Tuning an antibody Fv against a Kineococcus oxidoreductase

The starting design is an antibody Fv that sits across several strands and a loop of a PPOX class F420-dependent oxidoreductase from Kineococcus, using both its heavy chain (HC) and its light chain (LC). All structures and outcomes here come from computation, and none from experiment.

Target sequence: MTTSPSAQDLLAATSYVLLTTFRKDGRAVPTPIWVAPMDGRMVAYTGADSGKVKRIRRDGRVLLAPCTARGKPLGDSVEGRATLLAPEDVPAVRAAVAAKYGLVYRLFAVGQRLAGLVGRGHADDASAALELRVGASGAA

Starting design: VH: EVQLVQSGAEVKKPGASVKVSCKASGYTFTDSVMHWVRQAPGQGLEWMGRIDPENGNTNYAQKFQGRVTMTRDTSISTAYMELSRLRSDDTAVYYCARGILDYWGQGTLVTVSS VL: QSVLTQPPSVSEAPRQRVTISCSGSSSNIGNSYVHWYQQLPGKAPKLLIYYNSFRPAGVSDRFSGSKSGTSASLAISGLQSEDEADYYCAAVDDSLDADVFGGGTKLTVL

Numbering is sequential along each chain. The target's Lys24 makes salt bridges with HC Asp52 and HC Glu54 and a backbone hydrogen bond with HC Thr30, while target Arg27 pairs with LC Asp97 but also lies near the positive HC Arg50. LC aromatic rings cover the strand surface around target Phe22, Leu63 and Glu79.

The first candidate changes HC Asp31 to Glu in CDR-H1. The aspartate rests against target Arg58 and makes a backbone hydrogen bond to it. Predicted affinity is lower, and no reliable pose emerges. Since the charge is conserved, the extra length is the likely difficulty.

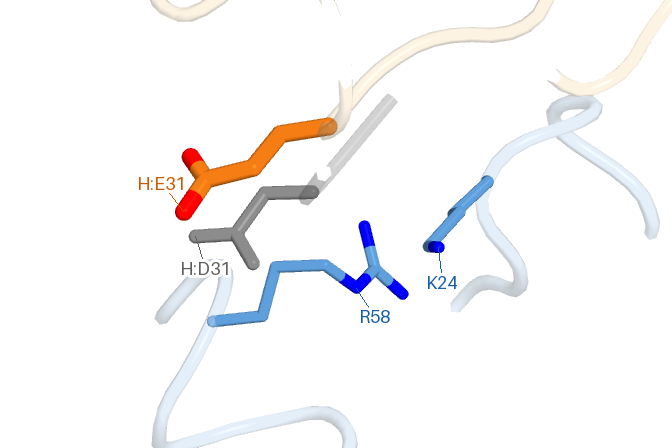
HC Asp31 to Glu beside target Lys24 and Arg58, with the old side chain gray, the new one orange and target residues blue. Throughout, dashed lines are the polar contacts of just the one model drawn; some don't hold up in repeat predictions, and the text doesn't count them.

Next door, HC Ser32 to Phe replaces a residue that only grazes target Lys24. This candidate is predicted to bind far worse. It cannot be placed with confidence, so no contacts explain why the ring is unfavorable in this design.

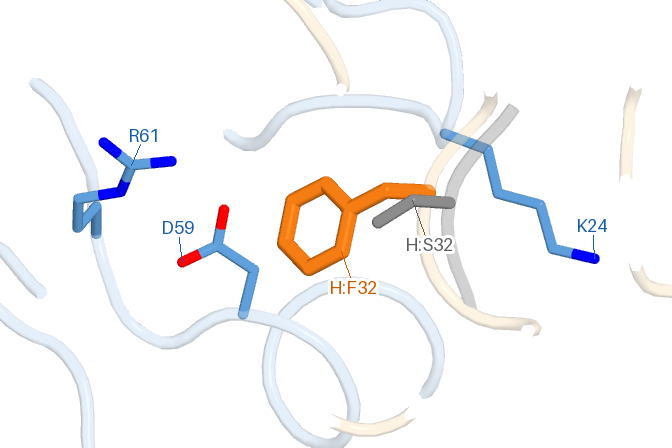
HC Ser32 to Phe, with target Lys24, Asp59 and Arg61.

Three mutations then come together: HC Val33 to Ala, HC Ile100 to Ser and LC Ser32 to Asn. The valine lies against target Lys24 and Asp25, the isoleucine against target Gly26, and the LC serine has no lasting contact. The combination is predicted to bind better and becomes the working design. HC Ala33 still meets target Asp25 and gains a main-chain to main-chain hydrogen bond with Lys24. HC Ser100 only brushes the target, and LC Asn32 has no steady partner. Elsewhere, LC Tyr50 settles against target Glu79, and HC Arg50 against target Asp25, though near the like-charged Arg23. Smaller side chains may let the target loop come closer, but no single mutation can take the credit.

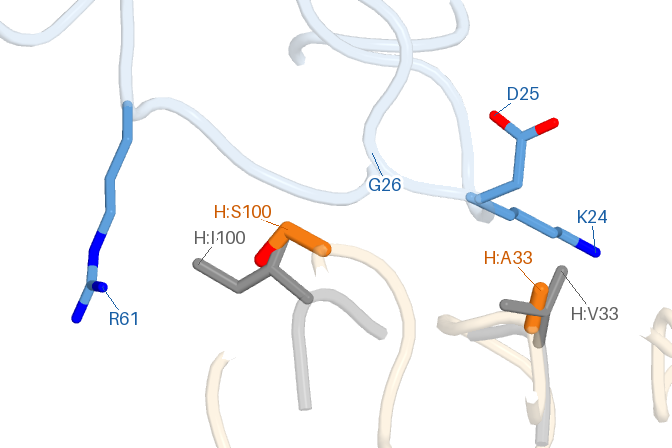
HC Val33 to Ala and HC Ile100 to Ser, with target Lys24, Asp25, Gly26 and Arg61.

HC Asp31 to Val revisits the residue that leans on and hydrogen bonds to target Arg58. The candidate is predicted to bind worse. Valine still touches the arginine, and LC Phe54 picks up target Ser77, but the backbone hydrogen bond disappears. Together with the glutamate result, this suggests that a short acidic side chain suits this positive spot.

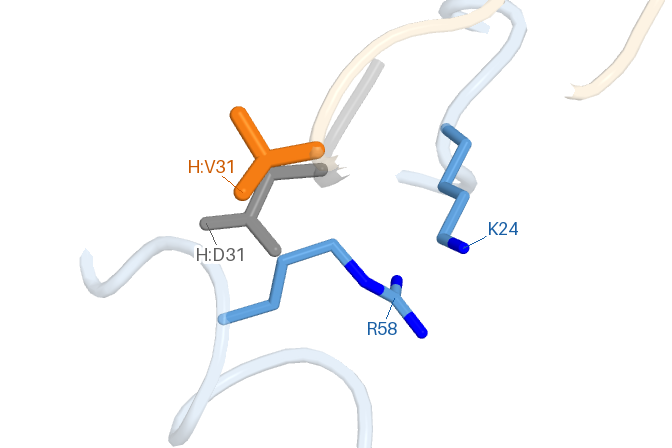
HC Asp31 to Val, with target Lys24 and Arg58.

In CDR-H2, HC Asn59 to Tyr alters a residue with no consistent target contact. Predicted affinity is essentially unchanged, and the mutation is not kept. The tyrosine finds no steady partner either, which probably explains the indifference.

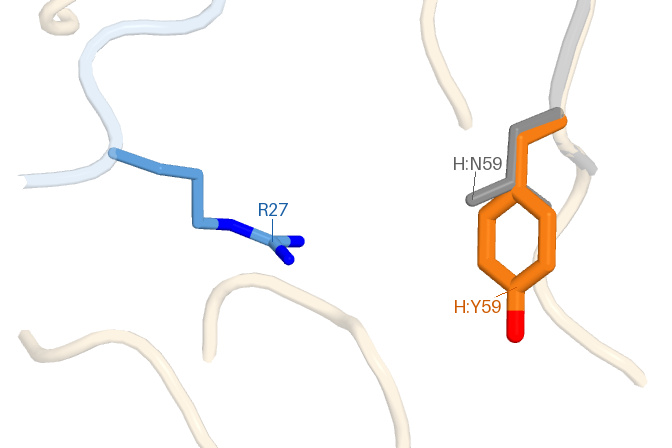
HC Asn59 to Tyr, with target Arg27.

LC Tyr33 to His exchanges the CDR-L1 ring that covers target Ala28 and Leu63. Predicted affinity drops. Histidine only skims the alanine and misses the leucine, and LC Tyr50 loses its packing against target Glu79, although LC Phe54 gains Ser77. A smaller, more polar ring presumably covers this hydrophobic patch less well.

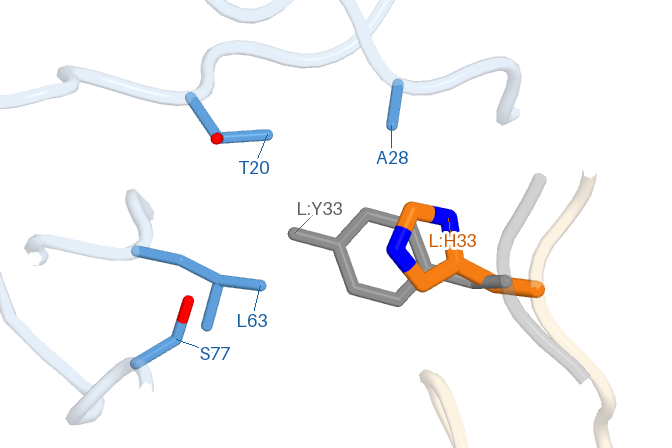
LC Tyr33 to His, with target Thr20, Ala28, Leu63 and Ser77.

Another candidate combines HC Ser32 to Glu, LC Tyr51 to Ile and LC Val92 to Tyr. The original serine grazes target Lys24, the tyrosine covers target Phe22 and Leu63, and the valine meets target Arg27. The set is predicted to bind worse. LC Ile51 keeps both partners, LC Tyr92 adds a hydrogen bond to target Arg27, and HC Gly99 gains a main-chain bond to target Gly26. However, HC Glu32 lands near the target's negative Asp59, and LC Tyr33 and LC Tyr50 lose packing against target Leu63 and Glu79 respectively. Repulsion and lost packing may outweigh the gains, though the mutations cannot be judged separately.

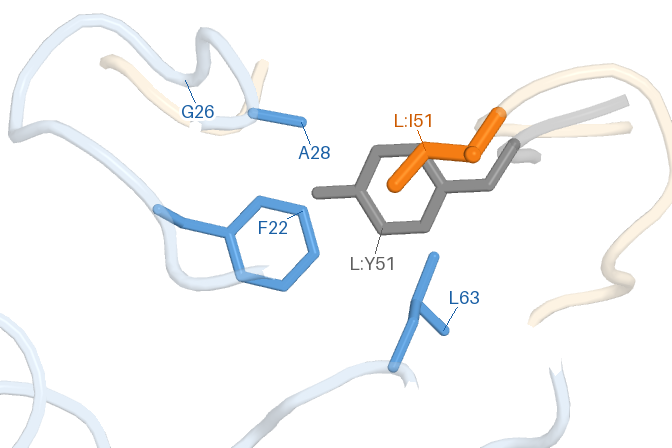
LC Tyr51 to Ile, with target Phe22, Gly26, Ala28 and Leu63.

Next come HC Gly99 to Ala, LC Arg55 to Lys and LC Ala57 to Thr. The glycine lightly touches target Lys24, Asp25 and Gly26, the arginine has no stable contact, and the alanine brushes target Ala140. Predicted affinity is lower than the working design's. HC Ala99 presses against target Asp25, LC Lys55 remains unengaged, and LC Thr57 skims target Ala139. The new HC methyl group could crowd the loop, but its effect is not isolated.

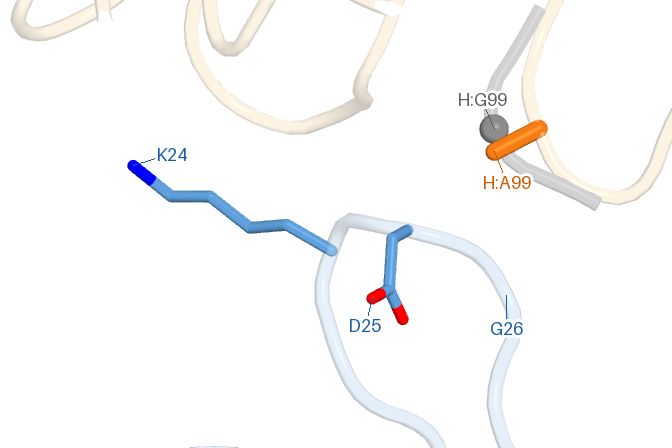
HC Gly99 to Ala, with target Lys24, Asp25 and Gly26.

HC Gly99 to Ile changes that same loop-facing glycine on its own. This candidate is predicted to bind far worse and has no dependable pose. Probably there is no room for a branched side chain, or CDR-H3 needs a backbone shape that glycine adopts easily.

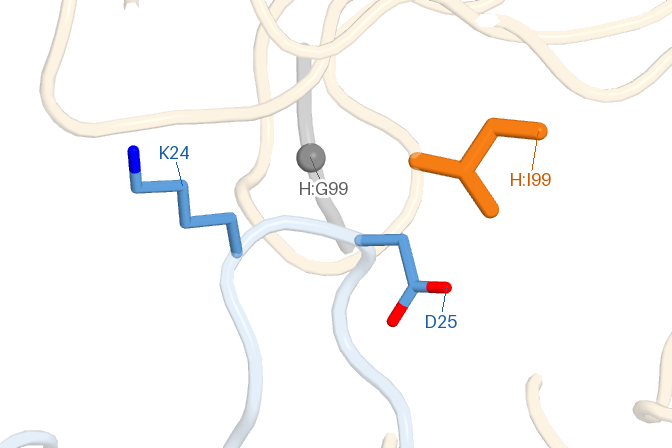
HC Gly99 to Ile, overlaid on the working design's pose, with target Lys24 and Asp25.

In CDR-L2, LC Phe54 to Asn replaces a ring lying across target Leu63, Val78 and Glu79. Predicted affinity is much lower, and the complex cannot be modelled reliably. A small amide is likely a poor substitute for a broad nonpolar face on these strands.

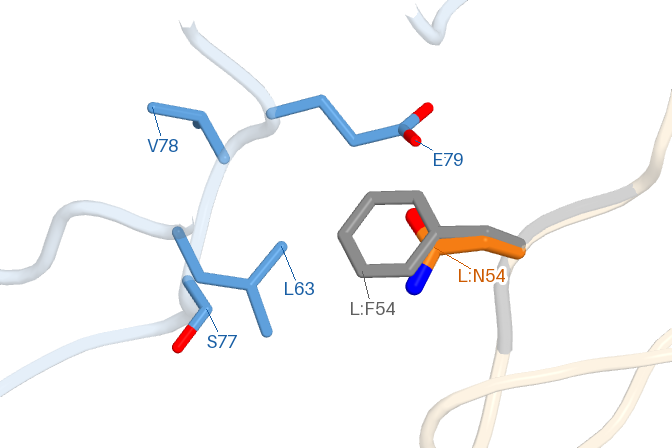
LC Phe54 to Asn, overlaid on the working design's pose, with target Leu63, Ser77, Val78 and Glu79.

The following candidate carries HC Gly99 to Asn, LC Tyr33 to Arg and LC Asp99 to Glu. The glycine borders target Lys24 to Gly26, the tyrosine covers target Ala28 and Leu63, and the aspartate just reaches target Arg27. It is predicted to bind far worse, with no trustworthy pose to inspect. The first two positions have each resisted a single substitution already, so either could be responsible.

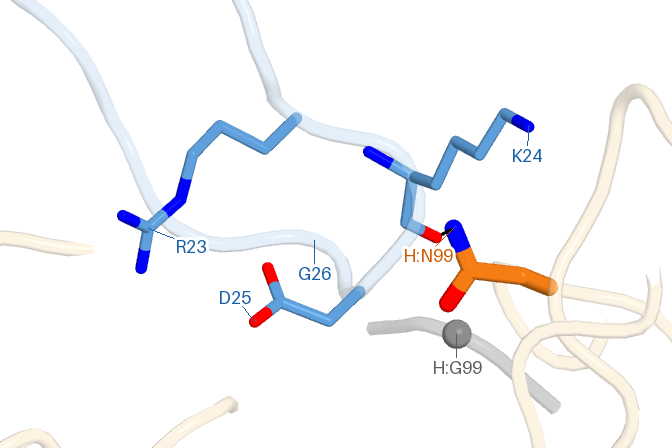
HC Gly99 to Asn, with target Arg23, Lys24, Asp25 and Gly26.

HC Ser100 to Thr adds a methyl group to a residue in faint contact with target Asp25 and Gly26. The result is lower predicted affinity. Threonine sits against target Gly26 and LC Phe54 reaches target Ser77, so the added contacts do not readily explain the loss.

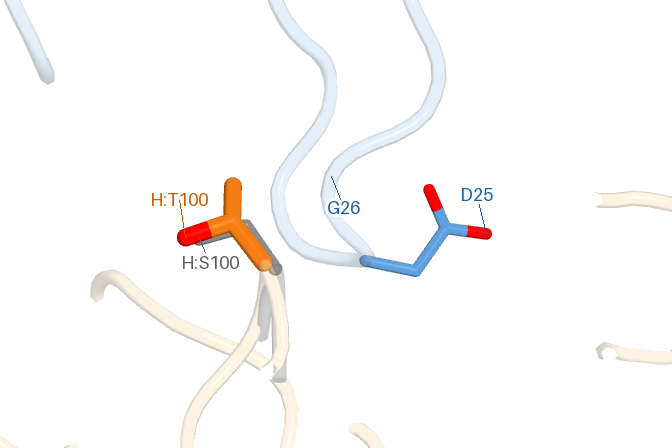
HC Ser100 to Thr, with target Asp25 and Gly26.

HC Ser100 to Glu puts length and charge at the same lightly engaged position. It too is predicted to bind worse. Glutamate forms a salt bridge with target Arg61, but approaches the target's negative Asp59 and presses on Gly26. Isoleucine, threonine and glutamate all bear on that glycine, which suggests that bulk here hinders the loop's seating.

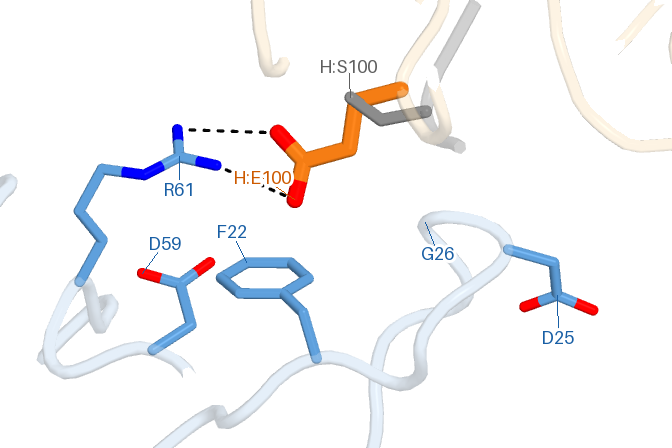
HC Ser100 to Glu, with target Gly26, Asp59 and Arg61.

In CDR-L3, LC Val92 to Ile enlarges a side chain lying against target Arg27. Predicted affinity is higher, and this becomes the working design. Isoleucine keeps the contact, while the target arginine gains a salt bridge with LC Asp94 and is no longer close to HC Arg50. The extra carbon seems to steer it into more favorable electrostatic surroundings.

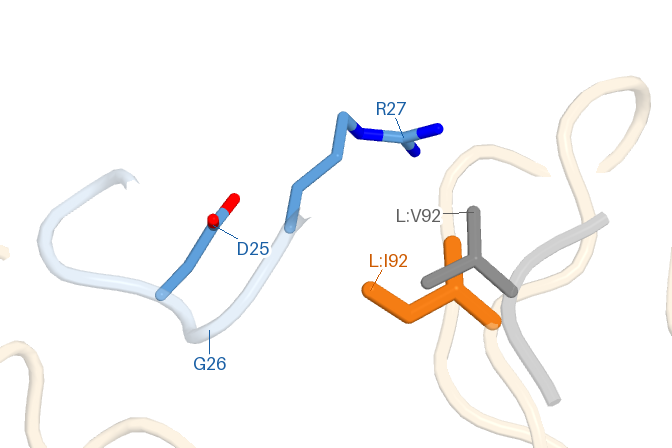
LC Val92 to Ile, with target Asp25, Gly26 and Arg27.

On that background come HC Ser32 to Pro, HC Ser100 to Gly and HC Asp102 to Asn. All three original residues make glancing contacts: the first with target Lys24, the second with Asp25 and Gly26, the third with Arg61. Predicted affinity falls steeply, and no pose is convincing. Proline and glycine could disturb the CDR backbones, and the amide removes a charge near an arginine, but the causes cannot be separated.

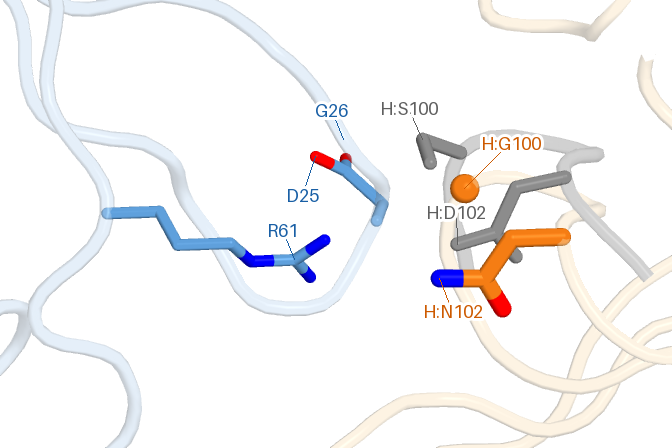
HC Asp102 to Asn and HC Ser100 to Gly, with target Asp25, Gly26 and Arg61.

HC Ser32 to Phe is then tried on the current working design, where the serine still grazes target Lys24. It is predicted to bind better and is kept. The ring rests against target Asp59, and HC Tyr103 gains contact with target Ala139. The same mutation was strongly unfavorable in the starting design, so the intervening changes have presumably made room for it, though which one matters is unresolved.

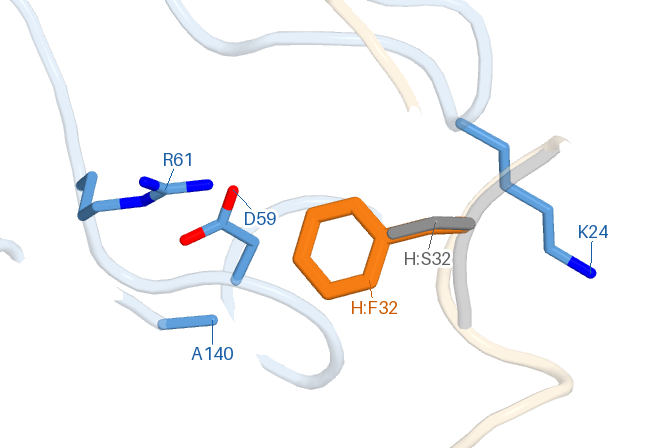
HC Ser32 to Phe, with target Lys24, Asp59, Arg61 and Ala140.

This candidate is the best overall, carrying HC Ser32 to Phe, HC Val33 to Ala, HC Ile100 to Ser, LC Ser32 to Asn and LC Val92 to Ile. Its interface is modelled with confidence, and it is predicted to bind far better than the start.

Final design: VH: EVQLVQSGAEVKKPGASVKVSCKASGYTFTDFAMHWVRQAPGQGLEWMGRIDPENGNTNYAQKFQGRVTMTRDTSISTAYMELSRLRSDDTAVYYCARGSLDYWGQGTLVTVSS VL: QSVLTQPPSVSEAPRQRVTISCSGSSSNIGNNYVHWYQQLPGKAPKLLIYYNSFRPAGVSDRFSGSKSGTSASLAISGLQSEDEADYYCAAIDDSLDADVFGGGTKLTVL

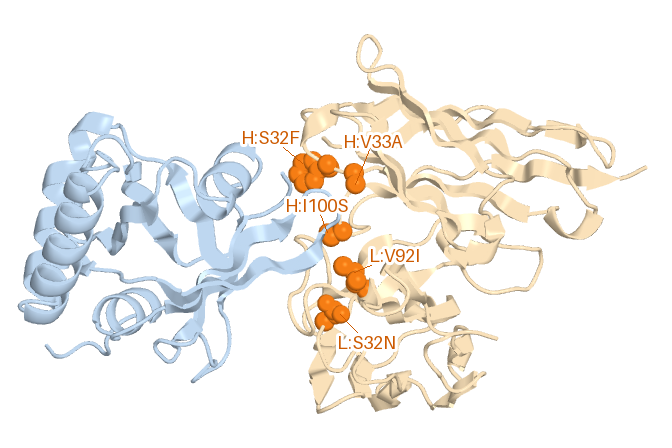
The final complex, with the target pale blue, the binder pale orange and side chains that differ from the start as orange spheres.

The predictions favor a binder that meets the target's charges with opposite ones: HC Asp52 and HC Glu54 for Lys24, HC Arg50 for Asp25, LC Asp94 and LC Asp97 for Arg27, HC Asp31 for Arg58, and HC Asp102 for Arg61. They favor small residues facing target Lys24 to Gly26, namely HC Ala33, HC Gly99 and HC Ser100, with the aliphatic LC Ile92 beside target Arg27. Aromatic rings suit the strands around target Leu63, especially LC Tyr33 and LC Phe54, while HC Phe32 helps only in the remodelled interface. They disfavor bulk at HC positions 99 and 100, smaller polar replacements for those LC rings and, more tentatively, new acids near target Asp59.